Client: The target is adenosylcobinamide-phosphate guanylyltransferase from Eubacteriales, possibly a single domain of it.

Target sequence: MIFIFGGKHQGKTTYALTQYGPKLNICDLATEKNLDNMYEADLIKNIQDGVSSLLQQEISPTNYFAANIDRLKHKILLGTEIGCGIVPLEQTKRIWRDETGRVYQILVSHAKVVERVWAGIAIRLKG

Starting minibinder: SNHGPEIELSDKLYQRVLKAIRKQKKKISKKQLELFLKNFEKEVKDKERFKKLEKEVYEIFDQ

The predicted pose of the binder on its target:
């Protein structure tokens, strides 16, 4: 598993396609609300939106990703960092930020490669 | 964690940044490098150590 994360609009998707190949089947969790479809893809983008979808279904995102981590072992996962700058005032957005952070810790722990992207420039953090 | 904006610019991270710039310098523009450094600086706690890193990054980029 490869995990690539960074702030919004930092060029994570373009970096991932340039680095790992152009012929990747992509699942975008910003538009795909049925997470079962992500297991058919090579690259899963917007993991933070998958966390939001699970919360809306009253499913623990931490338990979901921990239980399904082996199904992700050969995939590339892209996550946007939430809460850089402004702490959300709404409880739902605070829960989403916190749960996303916990999911990212699980992904970092299981990934063979972890990279963080700033302005399209990737820094290898693990692997 | 993802909840802390500040990072320690350890020797390991310092060298990983330089390595990344050496590897990618032919594929990045000066504007992209400046934006990277601006965004990275906001997250680094030790601003003096960042200034040293910034100088070395520009030296690598200009070669």
């Amino acid at each position: 598993m490869i995990f690539i994360f960074g702030g919004k609009h930092q060029g994570k998707t373009t970096y991932a396609l340039t680095q790992y190949g152009p012929k990747l089947n992509i699942c975008d969790l910003a538009t795909e609300k049925n997470l079962d479809n992500m297991y058919e893809a090579d690259l899963i983008k917007n993991i933070q939106d998958g966390v939001s979808s699970l919360l809306q279904q009253e499913i623990s995102p931490t338990n979901y990703f921990a239980a399904n981590i082996d199904r992700l072992k050969h995939k590339i996962l892209l996550g946007t960092e939430i809460g850089c700058g402004i702490v959300p005032l709404e409880q739902t957005k605070r829960i989403w930020r916190d749960e996303t952070g916990r999911v990212y810790q699980i992904l970092v722990s299981h990934a063979k490669v972890v990279e963080r992207v700033w302005a399209g420039i990737a820094i290898r953090l693990k692997g | 964690s993802n909840h802390g904006p500040e990072i320690e610019l350890s020797d390991k991270l310092y060298q990983r940044v330089l390595k990344a710039i050496r590897k990618q310098k032919k594929k990045i523009s000066k504007k992209q490098l400046e934006l990277f450094l601006k965004n990275f600086e906001k997250e680094v706690k030790d601003k003096e150590r960042f200034k040293k890193l910034e100088k070395e990054v520009y030296e690598i980029f200009d070669q």

Consultant: Every structure and outcome here is a computer prediction, not a measurement.

Client: What happens to the starting binder with Q32R, L33R and E43L?

Consultant: The mutant ranks far lower, and no reliable bound structure emerges. In the binder's second helix, Gln32 normally hydrogen-bonds to the backbone of target Ala119, while Leu33 grazes target Ile121. Glu43 forms a salt bridge with target Arg116 and a hydrogen bond with target Trp118. Leucine can make neither, though any of the replacements could be responsible.

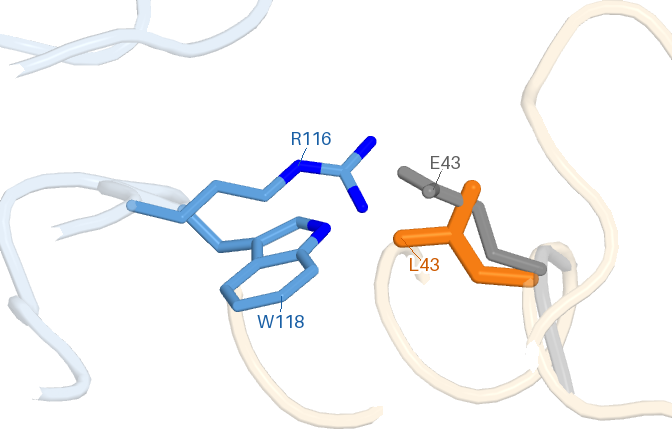
E43L overlaid on the earlier pose by Arg116 and Trp118, with the old side chain gray, the new one orange and target residues blue. These views use one predicted model apiece and draw its polar contacts as dashes; the description keeps to bonds found in a majority of the models.

Client: How about R16H, V17I and I28E?

Consultant: They are predicted to destabilize the complex severely, leaving its geometry uncertain. In the first helix, Arg16 hydrogen-bonds to the backbone of target Arg124, and Val17 rests on target Ile123. Ile28, in the loop between the helices, covers target Ile121. Histidine's shorter reach or a charge on that hydrophobic spot might explain the loss.

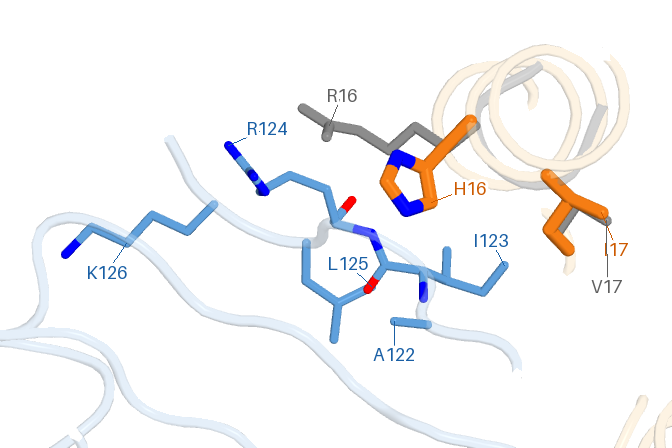
R16H and V17I overlaid on the earlier pose near target Ile123 and Arg124.

Client: And L13R, V17S and F36H?

Consultant: This mutant ranks much lower, without a trustworthy pose. Binder Leu13 only brushes target Ile123 and Leu125, but Phe36, in the second helix, lies against target Trp118, Ile121 and Ile123. Each replacement makes a nonpolar position more polar, which probably suits this greasy surface poorly.

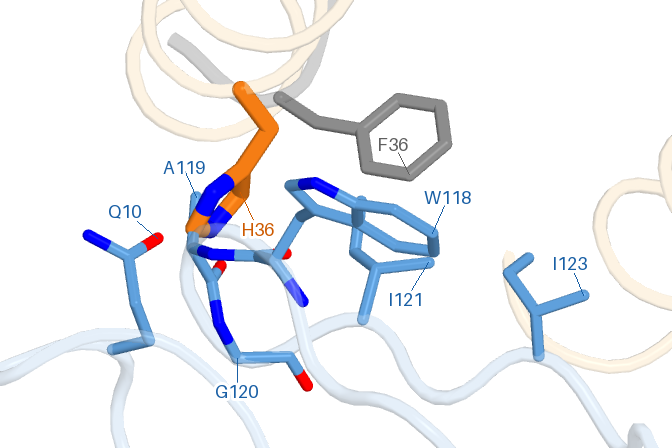
F36H overlaid on the earlier pose near target Trp118, Ile121 and Ile123.

Client: What do R16M, F36L and N39E do?

Consultant: Together they are predicted to destabilize the complex greatly, and the binder cannot be placed with confidence. Methionine lacks Arg16's hydrogen-bonding tip, leucine is smaller than Phe36, and glutamate adds length and charge where binder Asn39 hydrogen-bonds to target Gln10. Their separate effects are unknown.

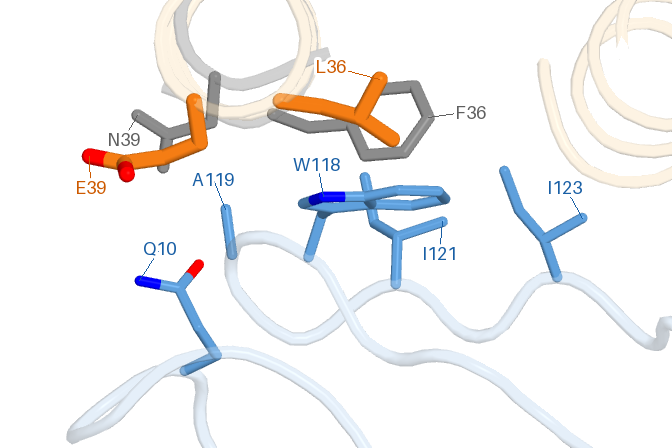
F36L and N39E beside target Gln10, Trp118 and Ile121.

Client: What about F40Y by itself?

Consultant: It ranks lower. Tyrosine sits against target Trp118 from the second helix, as Phe40 does, and binder Asn39 now touches that ring too. However, binder Glu43 loses its hydrogen bond to Trp118, and Leu35 leaves target Ala119. The added hydroxyl may unsettle the surrounding fit.

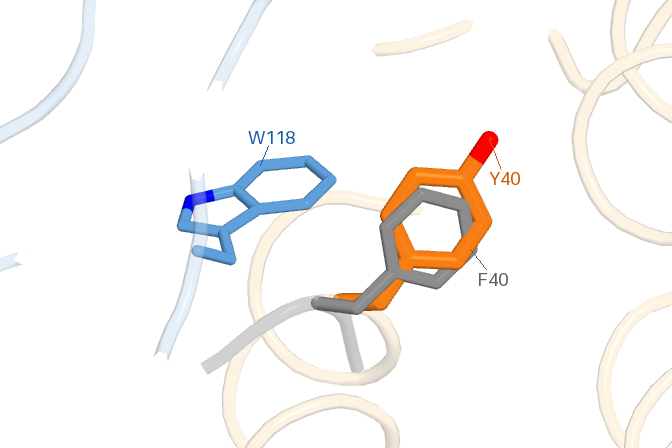
F40Y beside target Trp118.

Client: How does a mutant with I28K, Q32L and L33Y fare?

Consultant: It ranks far below the start, with no dependable binding arrangement. All these binder positions border target Ile121. Lysine brings charge to Ile28's hydrophobic contact, leucine removes Gln32's amide, and tyrosine adds bulk at 33. Any of those might disturb the fit.

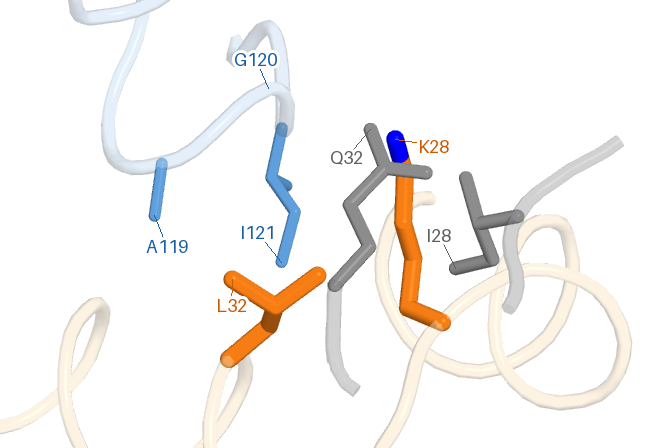
Q32L and I28K near target Ala119, Gly120 and Ile121.

Client: And L35S?

Consultant: That replacement is predicted to destabilize the complex. Binder Leu35 leans on target Ala119 from the second helix, whereas serine hardly reaches it. Serine also favors helices less than leucine does, so the cost could lie in the binder's own structure.

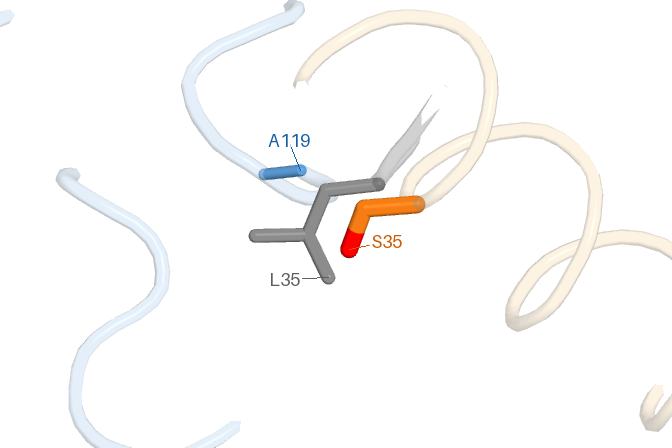
L35S beside target Ala119.

Client: What does I7Y change?

Consultant: The mutant ranks lower. Ile7, in the binder's opening loop, touches target Trp118. Tyrosine keeps that contact and also rests against target Arg116, hydrogen-bonding to it. Meanwhile, binder Gln24 loses its hydrogen bond to the backbone of target Ala122. A local gain may come at the price of a poorer fit elsewhere.

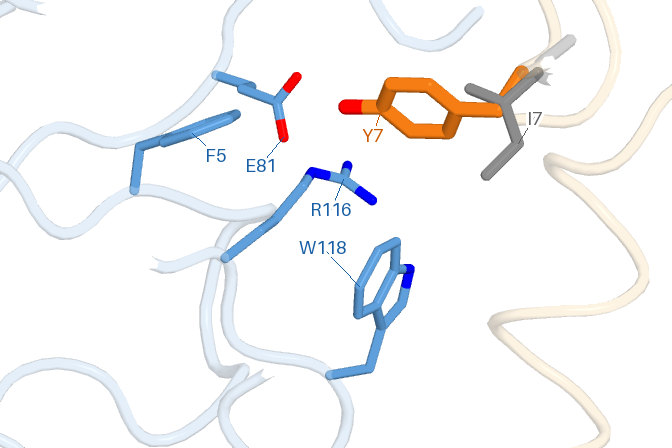
I7Y among target Phe5, Glu81, Arg116 and Trp118.

Client: Suppose the replacements are R16V, F36V and E43L?

Consultant: The predicted destabilization is large, and no credible pose remains. These aliphatic side chains cannot reproduce Arg16's hydrogen bonding, Phe36's broad ring contact or Glu43's salt bridge to target Arg116. With separate parts of the interface altered at once, the blame cannot be divided.

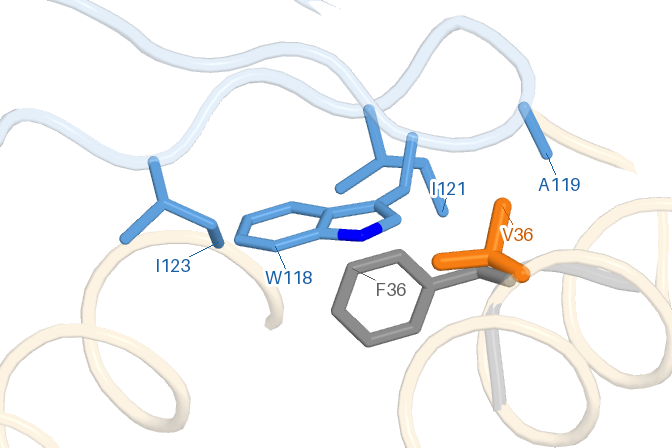
F36V overlaid on the earlier pose near target Trp118, Ile121 and Ile123.

Client: What about L13M, A20F and Q24K?

Consultant: This first-helix mutant ranks much lower, and its placement is unresolved. Binder Leu13 and Ala20 touch the target only lightly, Ala20 at Ala122 and Ile123, while Gln24 bonds to the Ala122 backbone. Phenylalanine may be too large for that gap, or lysine a poor substitute for the amide.

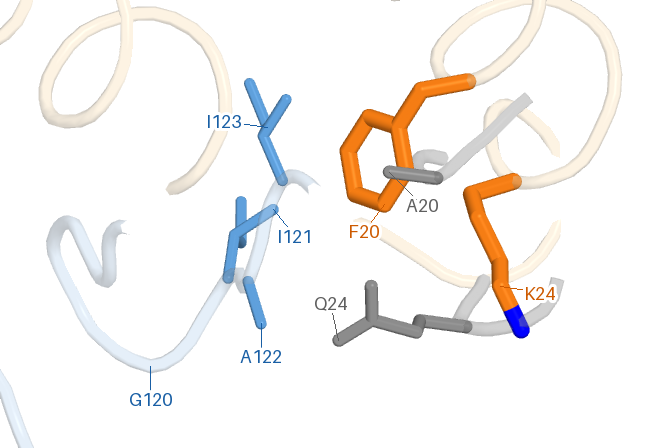
A20F and Q24K near target Ile121, Ala122 and Ile123.

Client: How does Q32N do alone?

Consultant: It ranks about level with the start, which remains the running best. The shorter asparagine gives up Gln32's backbone hydrogen bond to target Ala119 and its contact with Ile121. It settles against Ala119 instead, while binder Leu35 loses its own contact there. That hydrogen bond therefore seems dispensable.

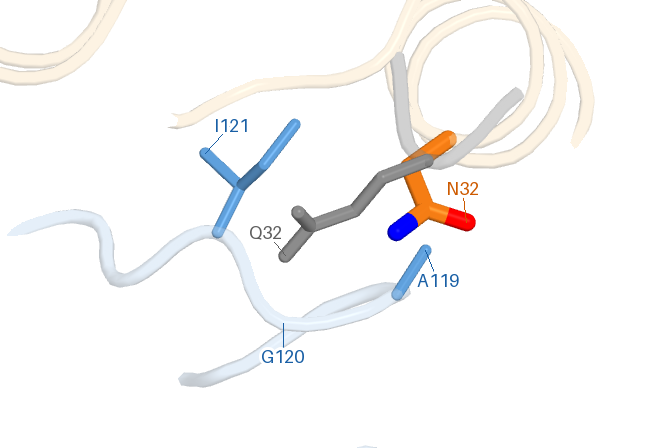
Q32N beside target Ala119, Gly120 and Ile121.

Client: And F36W alone?

Consultant: It is predicted to destabilize the complex sharply, leaving no convincing bound structure. Binder Phe36 fits against target Trp118, Ile121 and Ile123. Tryptophan is also aromatic and largely nonpolar, so its larger double ring is the likely problem. This site appears to select for shape as well as hydrophobicity.

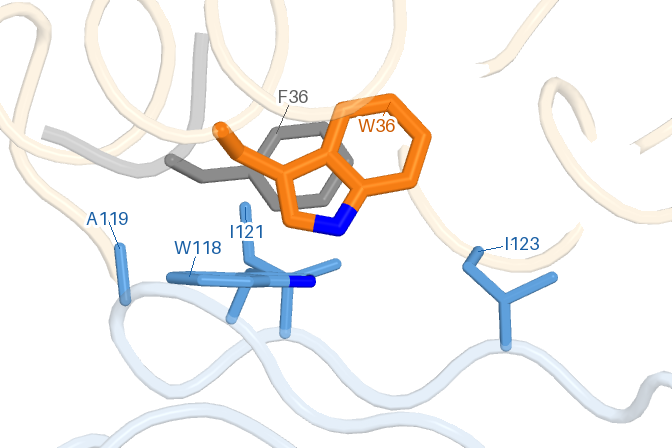
F36W near target Trp118, Ile121 and Ile123.

Client: What comes of R16V, L33V and N39I?

Consultant: The mutant ranks lower. Binder Val16 touches target Ile123 but lacks arginine's backbone bond to Arg124. Val33 grazes target Ile121 as leucine does, and Ile39 trades the hydrogen bond with target Gln10 for contact with Trp118. Lost polar contacts may matter, as may putting beta-branched residues into helices.

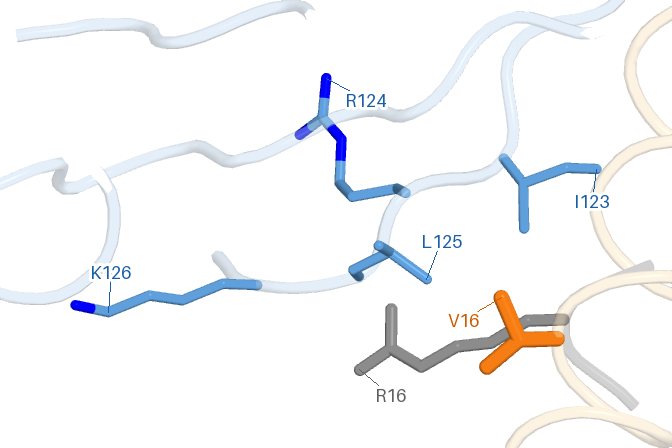
R16V near target Ile123, Arg124 and Leu125.

Client: What about A20S?

Consultant: It is predicted to stabilize the complex, and this mutant becomes the running best. Ala20, in the first helix, only skims target Ala122 and Ile123. Serine sits against Ile123 and hydrogen-bonds to the backbone of target Arg124. Its hydroxyl probably satisfies an exposed backbone group on that strand while adding little bulk.

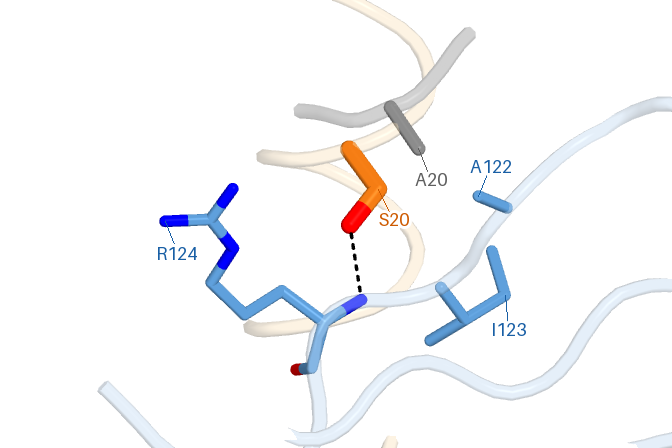
A20S beside target Ala122, Ile123 and Arg124.

Client: With Ser20 in place, what do Q32N, F36W and E43M do?

Consultant: They rank far below the running best, with no secure pose. Methionine cannot form Glu43's salt bridge to target Arg116. On the starting binder, Q32N alone changes little while F36W alone is very damaging, so tryptophan crowding the target's hydrophobic patch could be explanation enough.

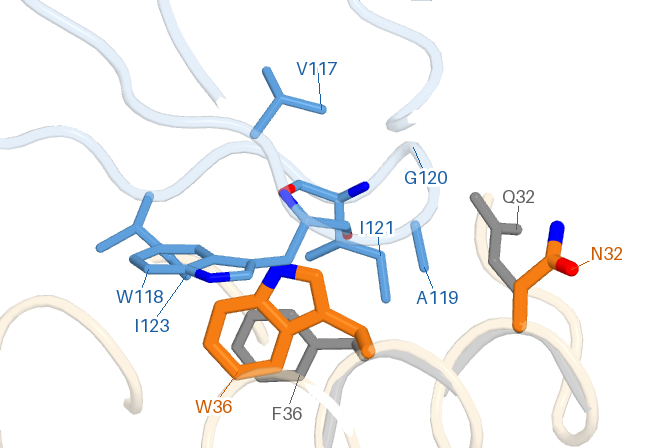
F36W and Q32N overlaid on the earlier pose near target Trp118, Ala119 and Ile121.

Client: And H3N, R22A and N39D?

Consultant: This mutant ranks higher and takes over as the running best, keeping Ser20. Binder positions 3, in the opening loop, and 22, in the first helix, make no lasting target contact before or after. Asp39 loses the hydrogen bond to target Gln10 and only brushes Gln10 and Trp118. Binder Gln24 gains packing against target Ala122, while Gln32 and Leu35 lose theirs against target Ile121 and Ala119, respectively. These contacts do not explain the gain, and no single replacement can take credit.

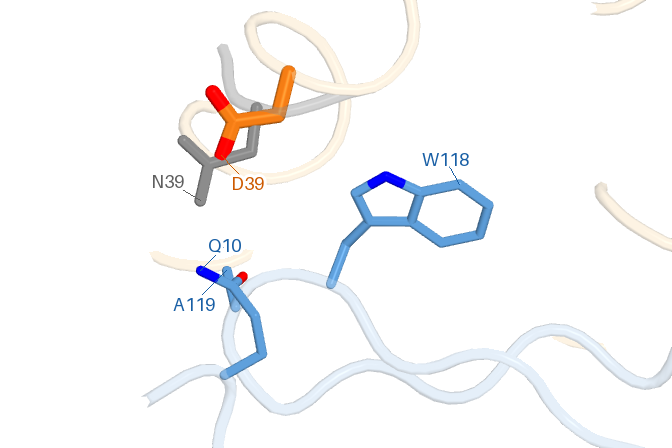
N39D near target Gln10, Trp118 and Ala119.

Client: On that design, how do I28G, F36W and E43S fare?

Consultant: They are predicted to destabilize the complex heavily, and the binder's position becomes uncertain. Glycine removes the side chain covering target Ile121, and serine removes the charge facing target Arg116. Both accompany the bulky tryptophan, so neither can be judged separately.

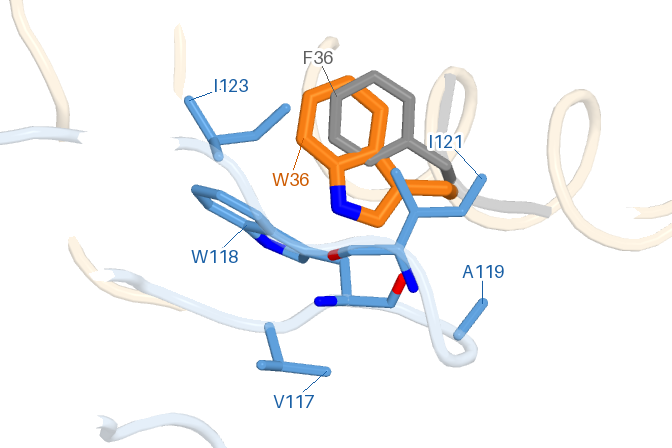
F36W overlaid on the earlier pose near target Trp118, Ile121 and Ile123.

Client: What about L13H, R16N and F36I?

Consultant: The mutant ranks much lower and lacks a reliable pose. In the running best, binder Arg16 hydrogen-bonds to the backbones of target Arg124 and Gly127 and lies along Leu125 and Lys126. Asparagine is probably too short to span that stretch. Histidine's polarity at 13 or losing the ring at 36 could also contribute.

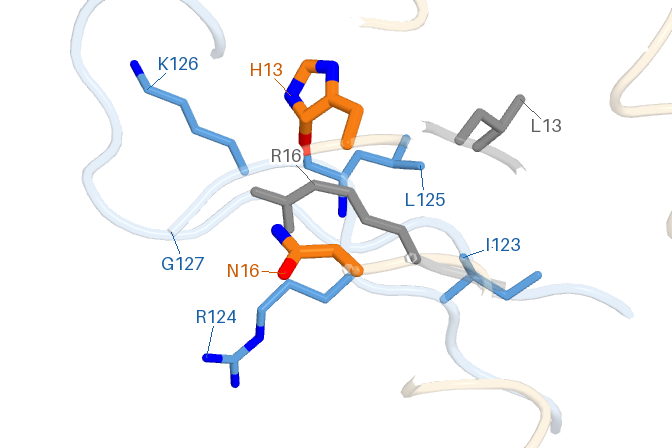
R16N and L13H near target Ile123, Arg124, Leu125 and Gly127.

Client: And L13F, R16Y and F36E?

Consultant: Their predicted effect is strongly destabilizing, with no well-defined complex. Rigid rings replace the binder's flexible Leu13 and Arg16 near the end of the target chain. Glutamate puts a charge where Phe36 meets target Trp118, Ile121 and Ile123, which is probably costly, although its effect is not isolated.

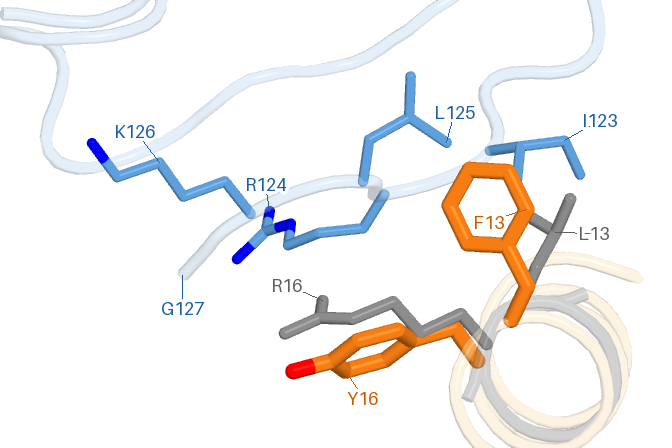
R16Y and L13F overlaid on the earlier pose near target Ile123, Arg124 and Leu125.

Client: Which design comes out best overall?

Consultant: The one carrying H3N, A20S, R22A and N39D. It ranks far higher than the start, and its interface is predicted with confidence.

Final sequence: SNNGPEIELSDKLYQRVLKSIAKQKKKISKKQLELFLKDFEKEVKDKERFKKLEKEVYEIFDQ

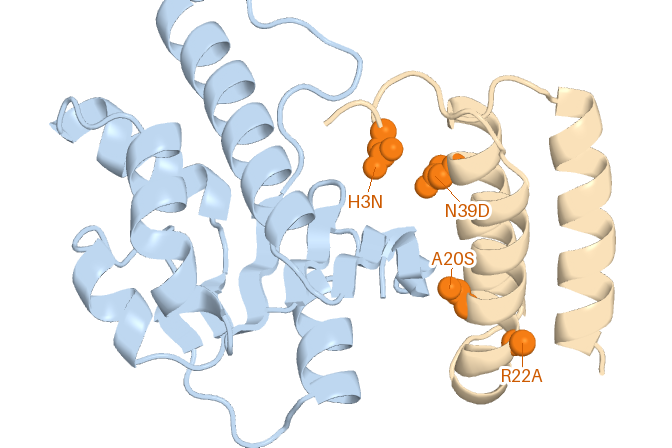
The whole final complex, with the target pale blue, the binder pale orange and side chains that differ from the start as orange spheres.

Client: What does this target want from a binder?

Consultant: The predictions favor covering the hydrophobic side chains of the target's last strands while hydrogen-bonding to their backbone. Binder Phe36 is central, meeting target Trp118, Ile121 and Ile123, and every mutant that changes it ranks far lower, though only tryptophan is tried alone. Around it, the best design keeps nonpolar Val17 on target Ile123, Ile28 on Ile121 and Phe40 on Trp118.

For polar contacts, the predictions favor a small hydroxyl at binder position 20, bonding to the backbone of target Arg124. They also support a long hydrogen-bond donor in Arg16, an amide in Gln24 by target Ala122, and an acid in Glu43 facing target Arg116, though these are only changed in combination. The hydrogen bonds from binder positions 32 and 39 appear optional.

The replacements to avoid are tryptophan at 36, tyrosine at 7 or 40, and serine at 35, each predicted to weaken binding on its own. Charge on the hydrophobic patch also looks unfavorable, although that evidence comes only from combined replacements.